A binder for this bacterial nucleotidyltransferase domain-containing protein faced a mixed chemical problem. The site combined a cluster of arginines, a group of aspartates and exposed hydrophobic side chains, so covering its greasy parts meant bringing the binder close to charges of both signs.

The target sequence: MAEKRTSIKKIAQTYVAALKKSHIHVLKAYLFGSYAQHRFSENSDIDIAIVSNDFSGNRFSDRRLIVPLRRSIDKRIDPLPYRPEDFNESDPLVSAILKTGIQIDQ

The starting design, a 64-residue minibinder that met the target with two helices: SIDDDAEELLRKLRKWLRWVKDFFRRLRKDGGNGGKRKKQLKKFARQLRKEIREVERAKRENDN

In silico complex, binder last:
């Protein structure tokens, strides 16, 4: 059975909840990429942009903080951390996320 | 491991670059801002490739 976007959205919501329980103050979160655009396969990443003041702004170190939390939820989760000041439309990736992504309830 | 995390980030940076390029390619029919978006995309691509090289360098130094 093909996975529905509603199921993927629930997985993303569970991940955001896990971040909050791990004391990451999530200001905004967006599901984006292939699942947000109905262009996915069974092995597609679940791309989630996470906006928080708790991130340093270094993608490598920030991902090391949050990637391990996916293990008990779904290995396809691929988090993309942003500080709030970096999450703006002058960044083409952020622009694409804002135009095509699904905001995750907090 | 640090090395595994670096390799994963490298794969994801390349994936996100491809995704952004594809997104703006599909928006080309919007016409009016095509040149400005191309310049922004080129600048973004250069920045992202620089980040990829930085991760690769850090990985090699950590392996020693």
């Amino acid at each position: 059975m093909a996975e529905k976007r509603t199921s993927i959205k629930k997985i993303a919501q569970t991940y955001v909840a896990a971040l909050k329980k791990s004391h990451i103050h999530v200001l905004k979160a967006y599901l984006f990429g292939s699942y947000a655009q109905h262009r996915f396969s069974e092995n597609s990443d679940i791309d989630i942009a996470i906006v928080s003041n708790d991130f340093s702004g270094n993608r490598f170190s920030d991902r090391r903080l949050i990637v391990p939390l996916r293990r008990s939820i779904d290995k396809r989760i691929d988090p993309l951390p942003y500080r709030p000041e970096d999450f703006n439309e002058s960044d083409p990736l952020v622009s694409a996320i804002l135009k095509t992504g699904i905001q995750i309830d907090q | 491991s640090i090395d595994d995390d670096a390799e994963e980030l490298l794969r994801k940076l390349r994936k996100w670059l491809r995704w952004v390029k594809d997104f703006f390619r599909r928006l080309r029919k919007d016409g009016g801002n095509g040149g400005k978006r191309k310049k922004q995309l080129k600048k973004f691509a250069r920045q992202l490739r620089k980040e990829i090289r930085e991760v690769e360098r850090a990985k090699r130094e950590n392996d020693n």

All structures here were modelled, and every effect on binding is a prediction drawn from them, not a measurement. Each trial edited the best design so far, called the reference, and was compared with it.

Trial 1 changed binder phenylalanine 24 to methionine in the first helix, where the ring had rested against target Pro92. Placed in the reference, the edit seemed unfavorable to predicted binding and was dropped. Met24 only grazed the proline, which suggested that a flexible chain was a poor substitute for a flat ring here.

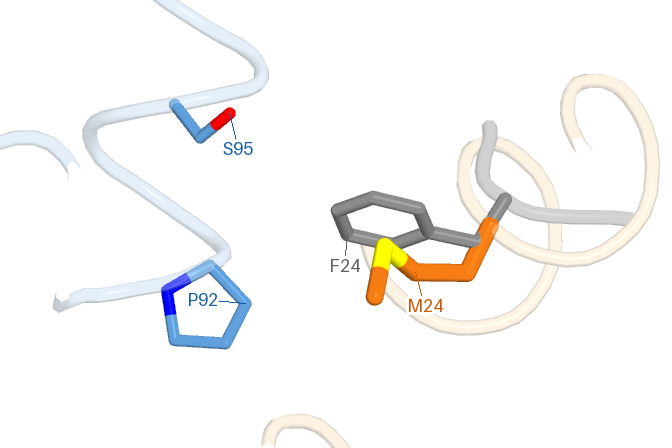
Phenylalanine 24 to methionine, with the old side chain gray, the new one orange, and target Pro92 and Ser95 blue. The close-ups each come from a single predicted structure, whose polar contacts are dashed; the discussion ignores those that don't recur across predictions.

Trial 2 changed serine 1 to aspartate and lysine 12 to tyrosine. Ser1, at the binder's tip, had brushed target Arg64, while Lys12 in the first helix had formed a salt bridge with target Asp45 and lain against Asp78. With these edits, predicted binding weakened sharply, and neither was kept. Asp1 had no lasting partner, Tyr12 lay against target Arg63 and Leu80, and the binder shifted on the site. Removing a positive charge beside the aspartates was a plausible cause, although the edits were not tested separately.

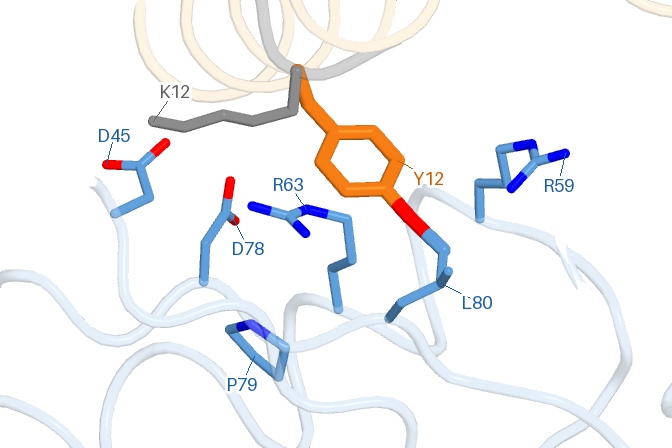
Lysine 12 to tyrosine, with target Asp45, Arg63, Asp78 and Leu80 among the residues shown.

Trial 3 examined leucine 9 to phenylalanine and alanine 58 to isoleucine. Leu9 in the binder's first helix had touched target Arg59 and Phe60, whereas Ala58 in its second had no regular partner. Predicted binding was enhanced, and the pair entered the reference. Phe9 kept the leucine's partners and added target Arg63, while binder Ile58 and Val55 both met target Phe60. Larger hydrophobic side chains probably enclosed that ring better from both helices, but neither edit could be credited alone.

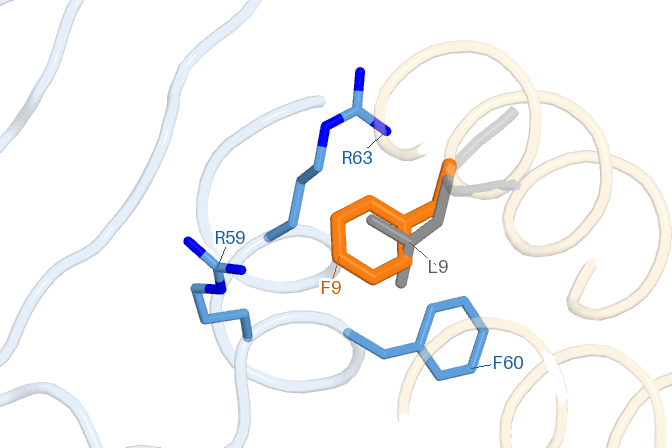
Leucine 9 to phenylalanine, beside target Arg59, Phe60 and Arg63.

Trial 4 changed phenylalanine 23 to valine and phenylalanine 44 to leucine. From the first helix, Phe23 had covered target Ala96, Lys99 and Thr100; from the second, Phe44 had covered target Asp91, Pro92 and Leu93. If the binder underwent both edits, its complex was predicted to form less readily, so the reference stood. Val23 lost hold of the target, Leu44 kept only Pro92 and Leu93, and the binder sat differently. The smaller side chains probably could not span the surface that the rings had covered.

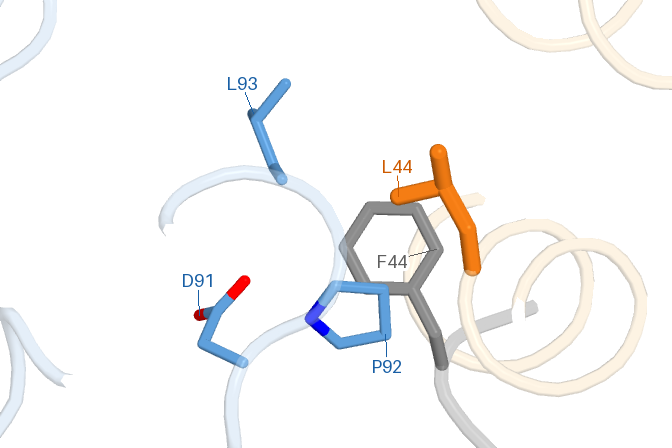
Phenylalanine 44 to leucine, beside target Asp91, Pro92 and Leu93.

Trial 5 changed phenylalanine 44 to methionine, replacing only the ring on the target's loop from Asp91 to Leu93. Binding after this edit was reduced, as far as the prediction could tell, and Phe44 stayed. Like leucine, methionine reached target Pro92 and Leu93 but not Asp91, and binder Leu41 also came away from Pro92. This loop appeared to prefer a broad aromatic face to a merely hydrophobic chain.

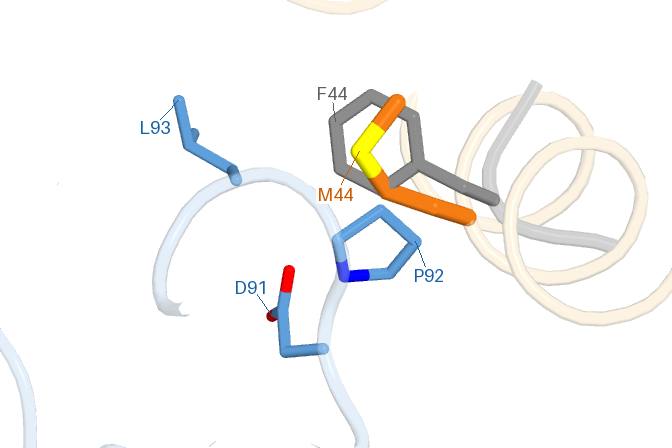
Phenylalanine 44 to methionine, beside target Asp91, Pro92 and Leu93.

Trial 6 changed tryptophan 16 to tyrosine midway along the first helix, where the indole had contacted target Phe32, Leu80 and Leu93. For this variant, binding was expected to be stronger than the reference's, and the edit was carried forward. Tyr16 kept those partners and added a hydrogen bond to target Asp78, while binder Trp19 regained a contact with target Ile97 lost in trial 3. The smaller side chain may have fitted more comfortably, and the hydrogen bond was not necessarily the source of the gain.

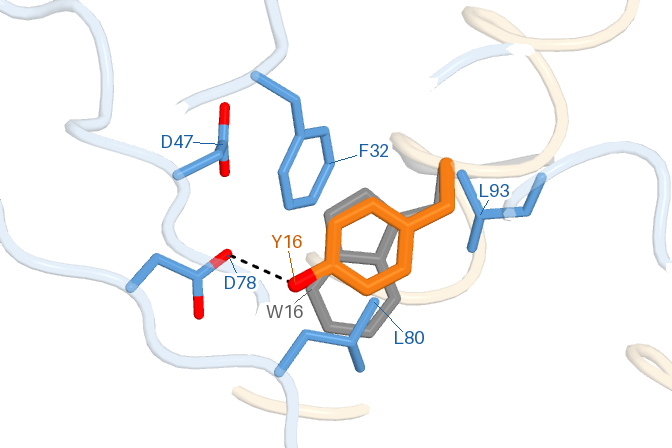
Tryptophan 16 to tyrosine, among target Phe32, Asp47, Asp78, Leu80 and Leu93.

Trial 7 changed aspartate 5 to serine and phenylalanine 9 to histidine, both in the first helix. Asp5 had touched target Phe60 and formed a salt bridge with Arg64, and Phe9 had lain against target Arg59, Phe60 and Arg63. In the reference, the pair seemed unfavorable to modelled binding and was set aside. Ser5 kept its neighbors but offered Arg64 only a hydrogen bond, and His9 did not reach Arg63. The lost charge pair, the smaller and more polar ring, or both could have been responsible.

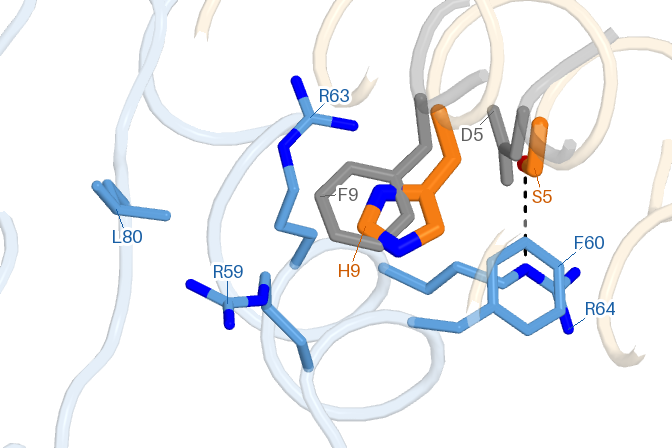
Phenylalanine 9 to histidine and aspartate 5 to serine, near target Arg59, Phe60, Arg63 and Arg64.

Trial 8 changed phenylalanine 24 to isoleucine and valine 55 to phenylalanine. Phe24 had met target Pro92, and Val55 in the second helix had met target Phe60. With these edits, computed binding weakened greatly, and both were discarded. Ile24 fell away from the proline, while Phe55 remained against Phe60. The loss at binder position 24 echoed trial 1, and the added bulk at 55 may have caused crowding, but the contacts alone did not explain so large a drop.

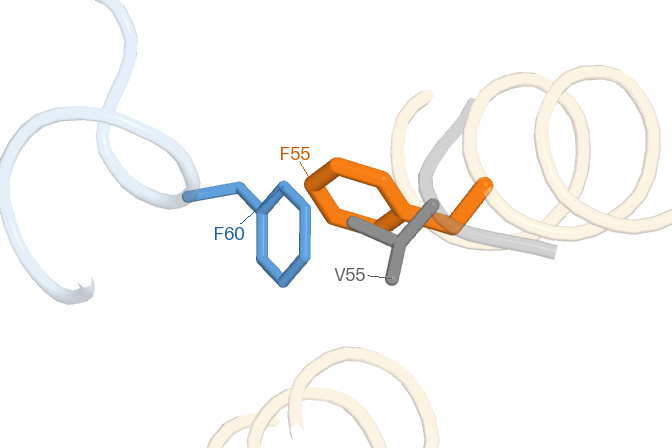
Valine 55 to phenylalanine, beside target Phe60.

Trial 9 examined lysine 12 to proline, at the position that had paired with target Asp45 and touched Asp78. Predicted binding was severely diminished, so the lysine remained. Pro12 still touched Asp78, and binder Arg11 took up a salt bridge with Asp45, but binder Ile2, Ala6 and Glu8 all lost packing contacts. Proline lacks the backbone NH that a helix uses for hydrogen bonding, so it probably distorted the helix as well as removing the charge.

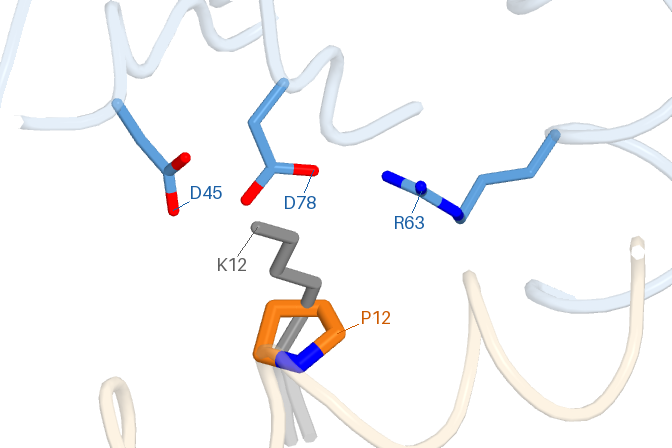
Lysine 12 to proline, near target Asp45, Arg63 and Asp78.

Trial 10 changed aspartate 22 to asparagine and glutamate 54 to tyrosine. Asp22 in the first helix had only skimmed target Arg39, and Glu54 in the second had no persistent partner. If the binder took both edits, its complex was predicted to form about as readily, and the reference was retained. Asn22 stayed clear of the target, while Tyr54 touched target Asn58 and hydrogen bonded to it. That bond may have done little more than replace bonds to water.

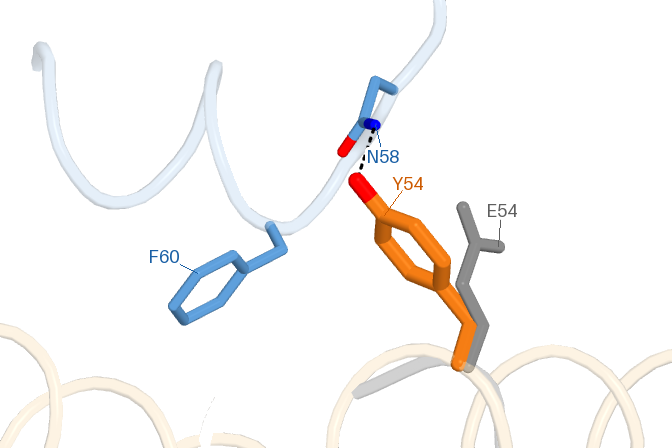
Glutamate 54 to tyrosine, near target Asn58 and Phe60.

Trial 11 changed isoleucine 2 to valine at the start of the first helix, where it had leaned on target Arg64. Predicted binding after the edit was, tentatively, unchanged, and Ile2 stayed. Val2 touched target Phe60 instead, so one modest contact probably stood in for another.

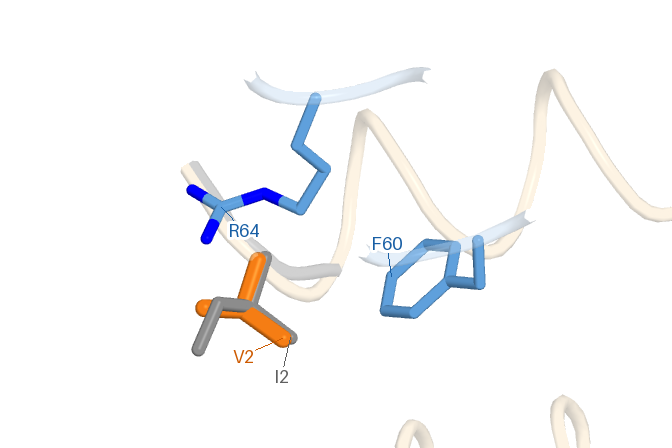
Isoleucine 2 to valine, near target Phe60 and Arg64.

Trial 12 changed lysine 36 to arginine and glutamine 40 to asparagine in the second helix. Lys36 had not engaged the target, and Gln40 had just grazed target Pro92. For this variant, binding was expected to be on par with the reference's, and the edits were not adopted. Arg36 remained unengaged and Asn40 still grazed the proline, consistent with conservative changes at the margin of an interface.

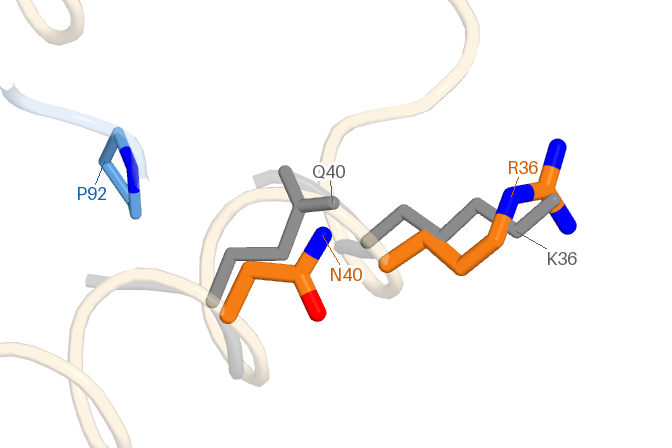
Glutamine 40 to asparagine and lysine 36 to arginine, shown with target Pro92.

Trial 13 changed glutamate 51 to glutamine in the second helix, where the carboxylate had formed a salt bridge with target Arg59. Placed in the reference, the edit appeared unfavorable to predicted binding and was rejected. Gln51 hardly reached the arginine, and binder Val55 lost contact with target Phe60. Because glutamine has nearly the shape of glutamate, the negative charge was probably what mattered.

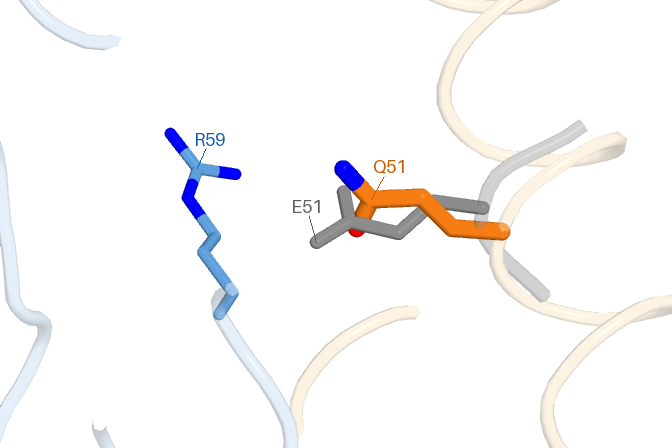
Glutamate 51 to glutamine, beside target Arg59.

Trial 14 changed tyrosine 16 to isoleucine. The tyrosine had contacted target Phe32, Leu80 and Leu93 and hydrogen bonded to Asp78. With this edit, modelled binding held about steady, and Tyr16 was kept. Ile16 retained only the leucines. Binder Lys12 moved its salt bridging from target Asp45 to Asp47 and Asp78, while binder Lys15 released Asp78. Neither ring nor hydroxyl seemed essential, so the gain in trial 6 may have come largely from shedding tryptophan's bulk.

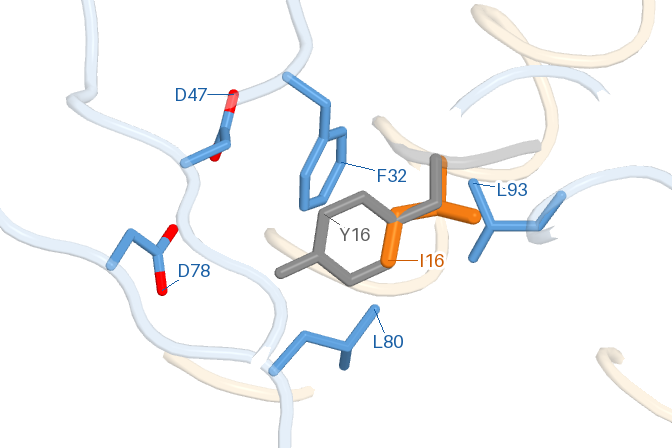
Tyrosine 16 to isoleucine, among target Phe32, Asp47, Asp78, Leu80 and Leu93.

Trial 15 examined glutamate 8 to alanine in the first helix, where the side chain had formed salt bridges with target Arg63 and Arg70. Predicted binding was essentially unaffected, and the reference stood. Ala8 only brushed Arg63. Binder Lys12 gained salt bridges with target Asp47 and Asp78, while binder Lys15 and Tyr16 lost their bonds to Asp78. The rearrangement may have compensated, or the glutamate's bridges may have only just repaid the cost of stripping water from the charges.

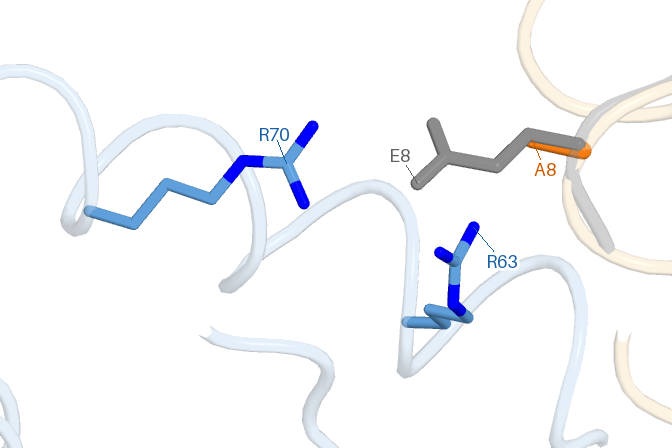
Glutamate 8 to alanine, near target Arg63 and Arg70.

Trial 16 changed phenylalanine 9 to proline, replacing the ring that lay against target Arg59, Phe60 and Arg63. If the binder underwent this edit, its complex was predicted to form far less readily, so Phe9 remained. The binder could not be placed reliably, leaving no new contacts to interpret. Proline probably disrupted the first helix while also removing a large packing surface.

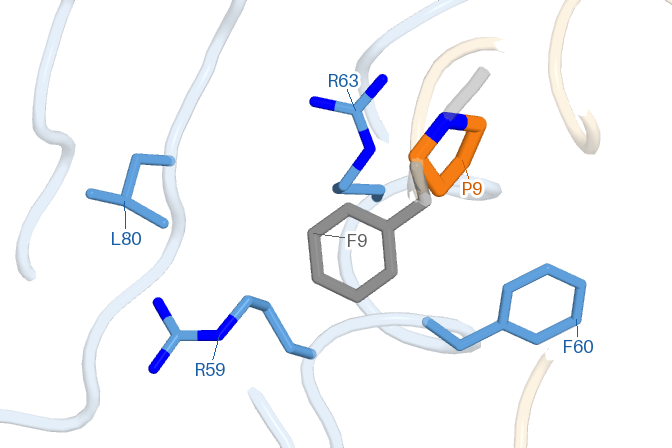
Phenylalanine 9 to proline, shown with target Arg59, Phe60, Arg63 and Leu80.

Trial 17 changed arginine 28 to glutamate and glutamine 40 to asparagine. Arg28, late in the first helix, had made no lasting contact with the target, and Gln40 had skimmed target Pro92. The tentative prediction for binding after these edits was no real change, and neither was carried forward. Glu28 was likewise unengaged and Asn40 still skimmed the proline, so the charge reversal probably lay too far from the interface to matter.

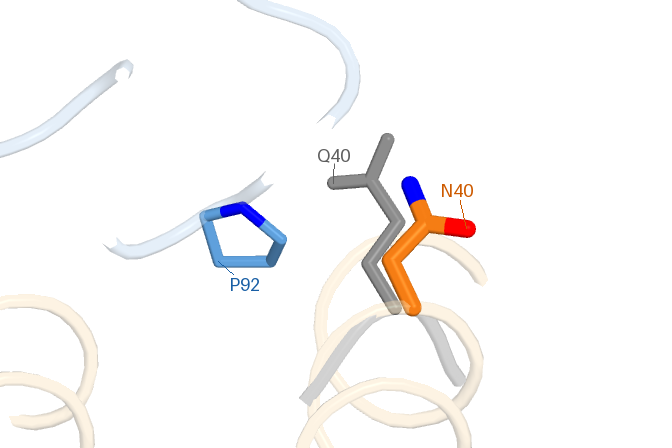
Glutamine 40 to asparagine, near target Pro92.

The best design overall was the reference established in trial 6, which carried leucine 9 to phenylalanine, tryptophan 16 to tyrosine and alanine 58 to isoleucine. It was predicted to bind far better than the starting design, and its interface was modelled with confidence.

Its sequence: SIDDDAEEFLRKLRKYLRWVKDFFRRLRKDGGNGGKRKKQLKKFARQLRKEIREVERIKRENDN

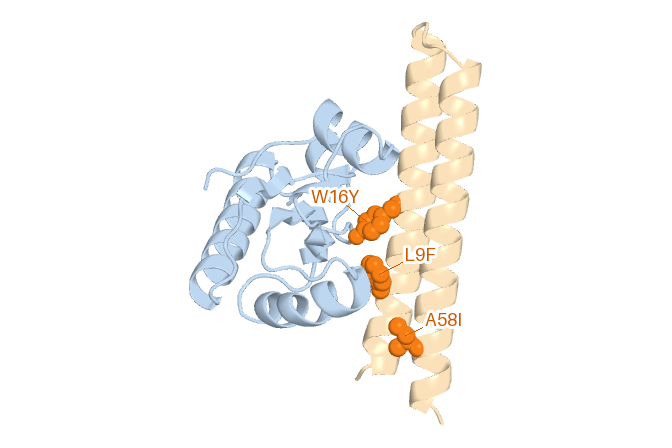
The whole final complex, with the target pale blue, the binder pale orange and the side chains that differ from the start as orange spheres.

Around target Phe60, the predictions favored hydrophobic cover from both binder helices, with Phe9 and Ile58, which arrived together, alongside Val55. Among the acidic binder residues facing the nearby arginines, Glu51 opposite target Arg59 had the clearest support. Binder Asp5 may have helped but was never tested alone, and Glu8 was dispensable.

At the target's aspartates, the favored design presented Lys12 and Lys15, although only the former was probed. Binder position 16 did best with a side chain smaller than tryptophan that still reached target Leu80 and Leu93, whether tyrosine or isoleucine. Around target Pro92, the predictions favored the aromatic rings of binder Phe24 and Phe44. Binder Trp19 and Phe23 extended that surface over target Ala96, though the first was never edited and the second only in a pair.

The predictions argued against proline within the first helix, against removing the charge at binder positions 12 or 51, and against trading the interface phenylalanines for non-aromatic side chains. The edits tried at the periphery made little predicted difference.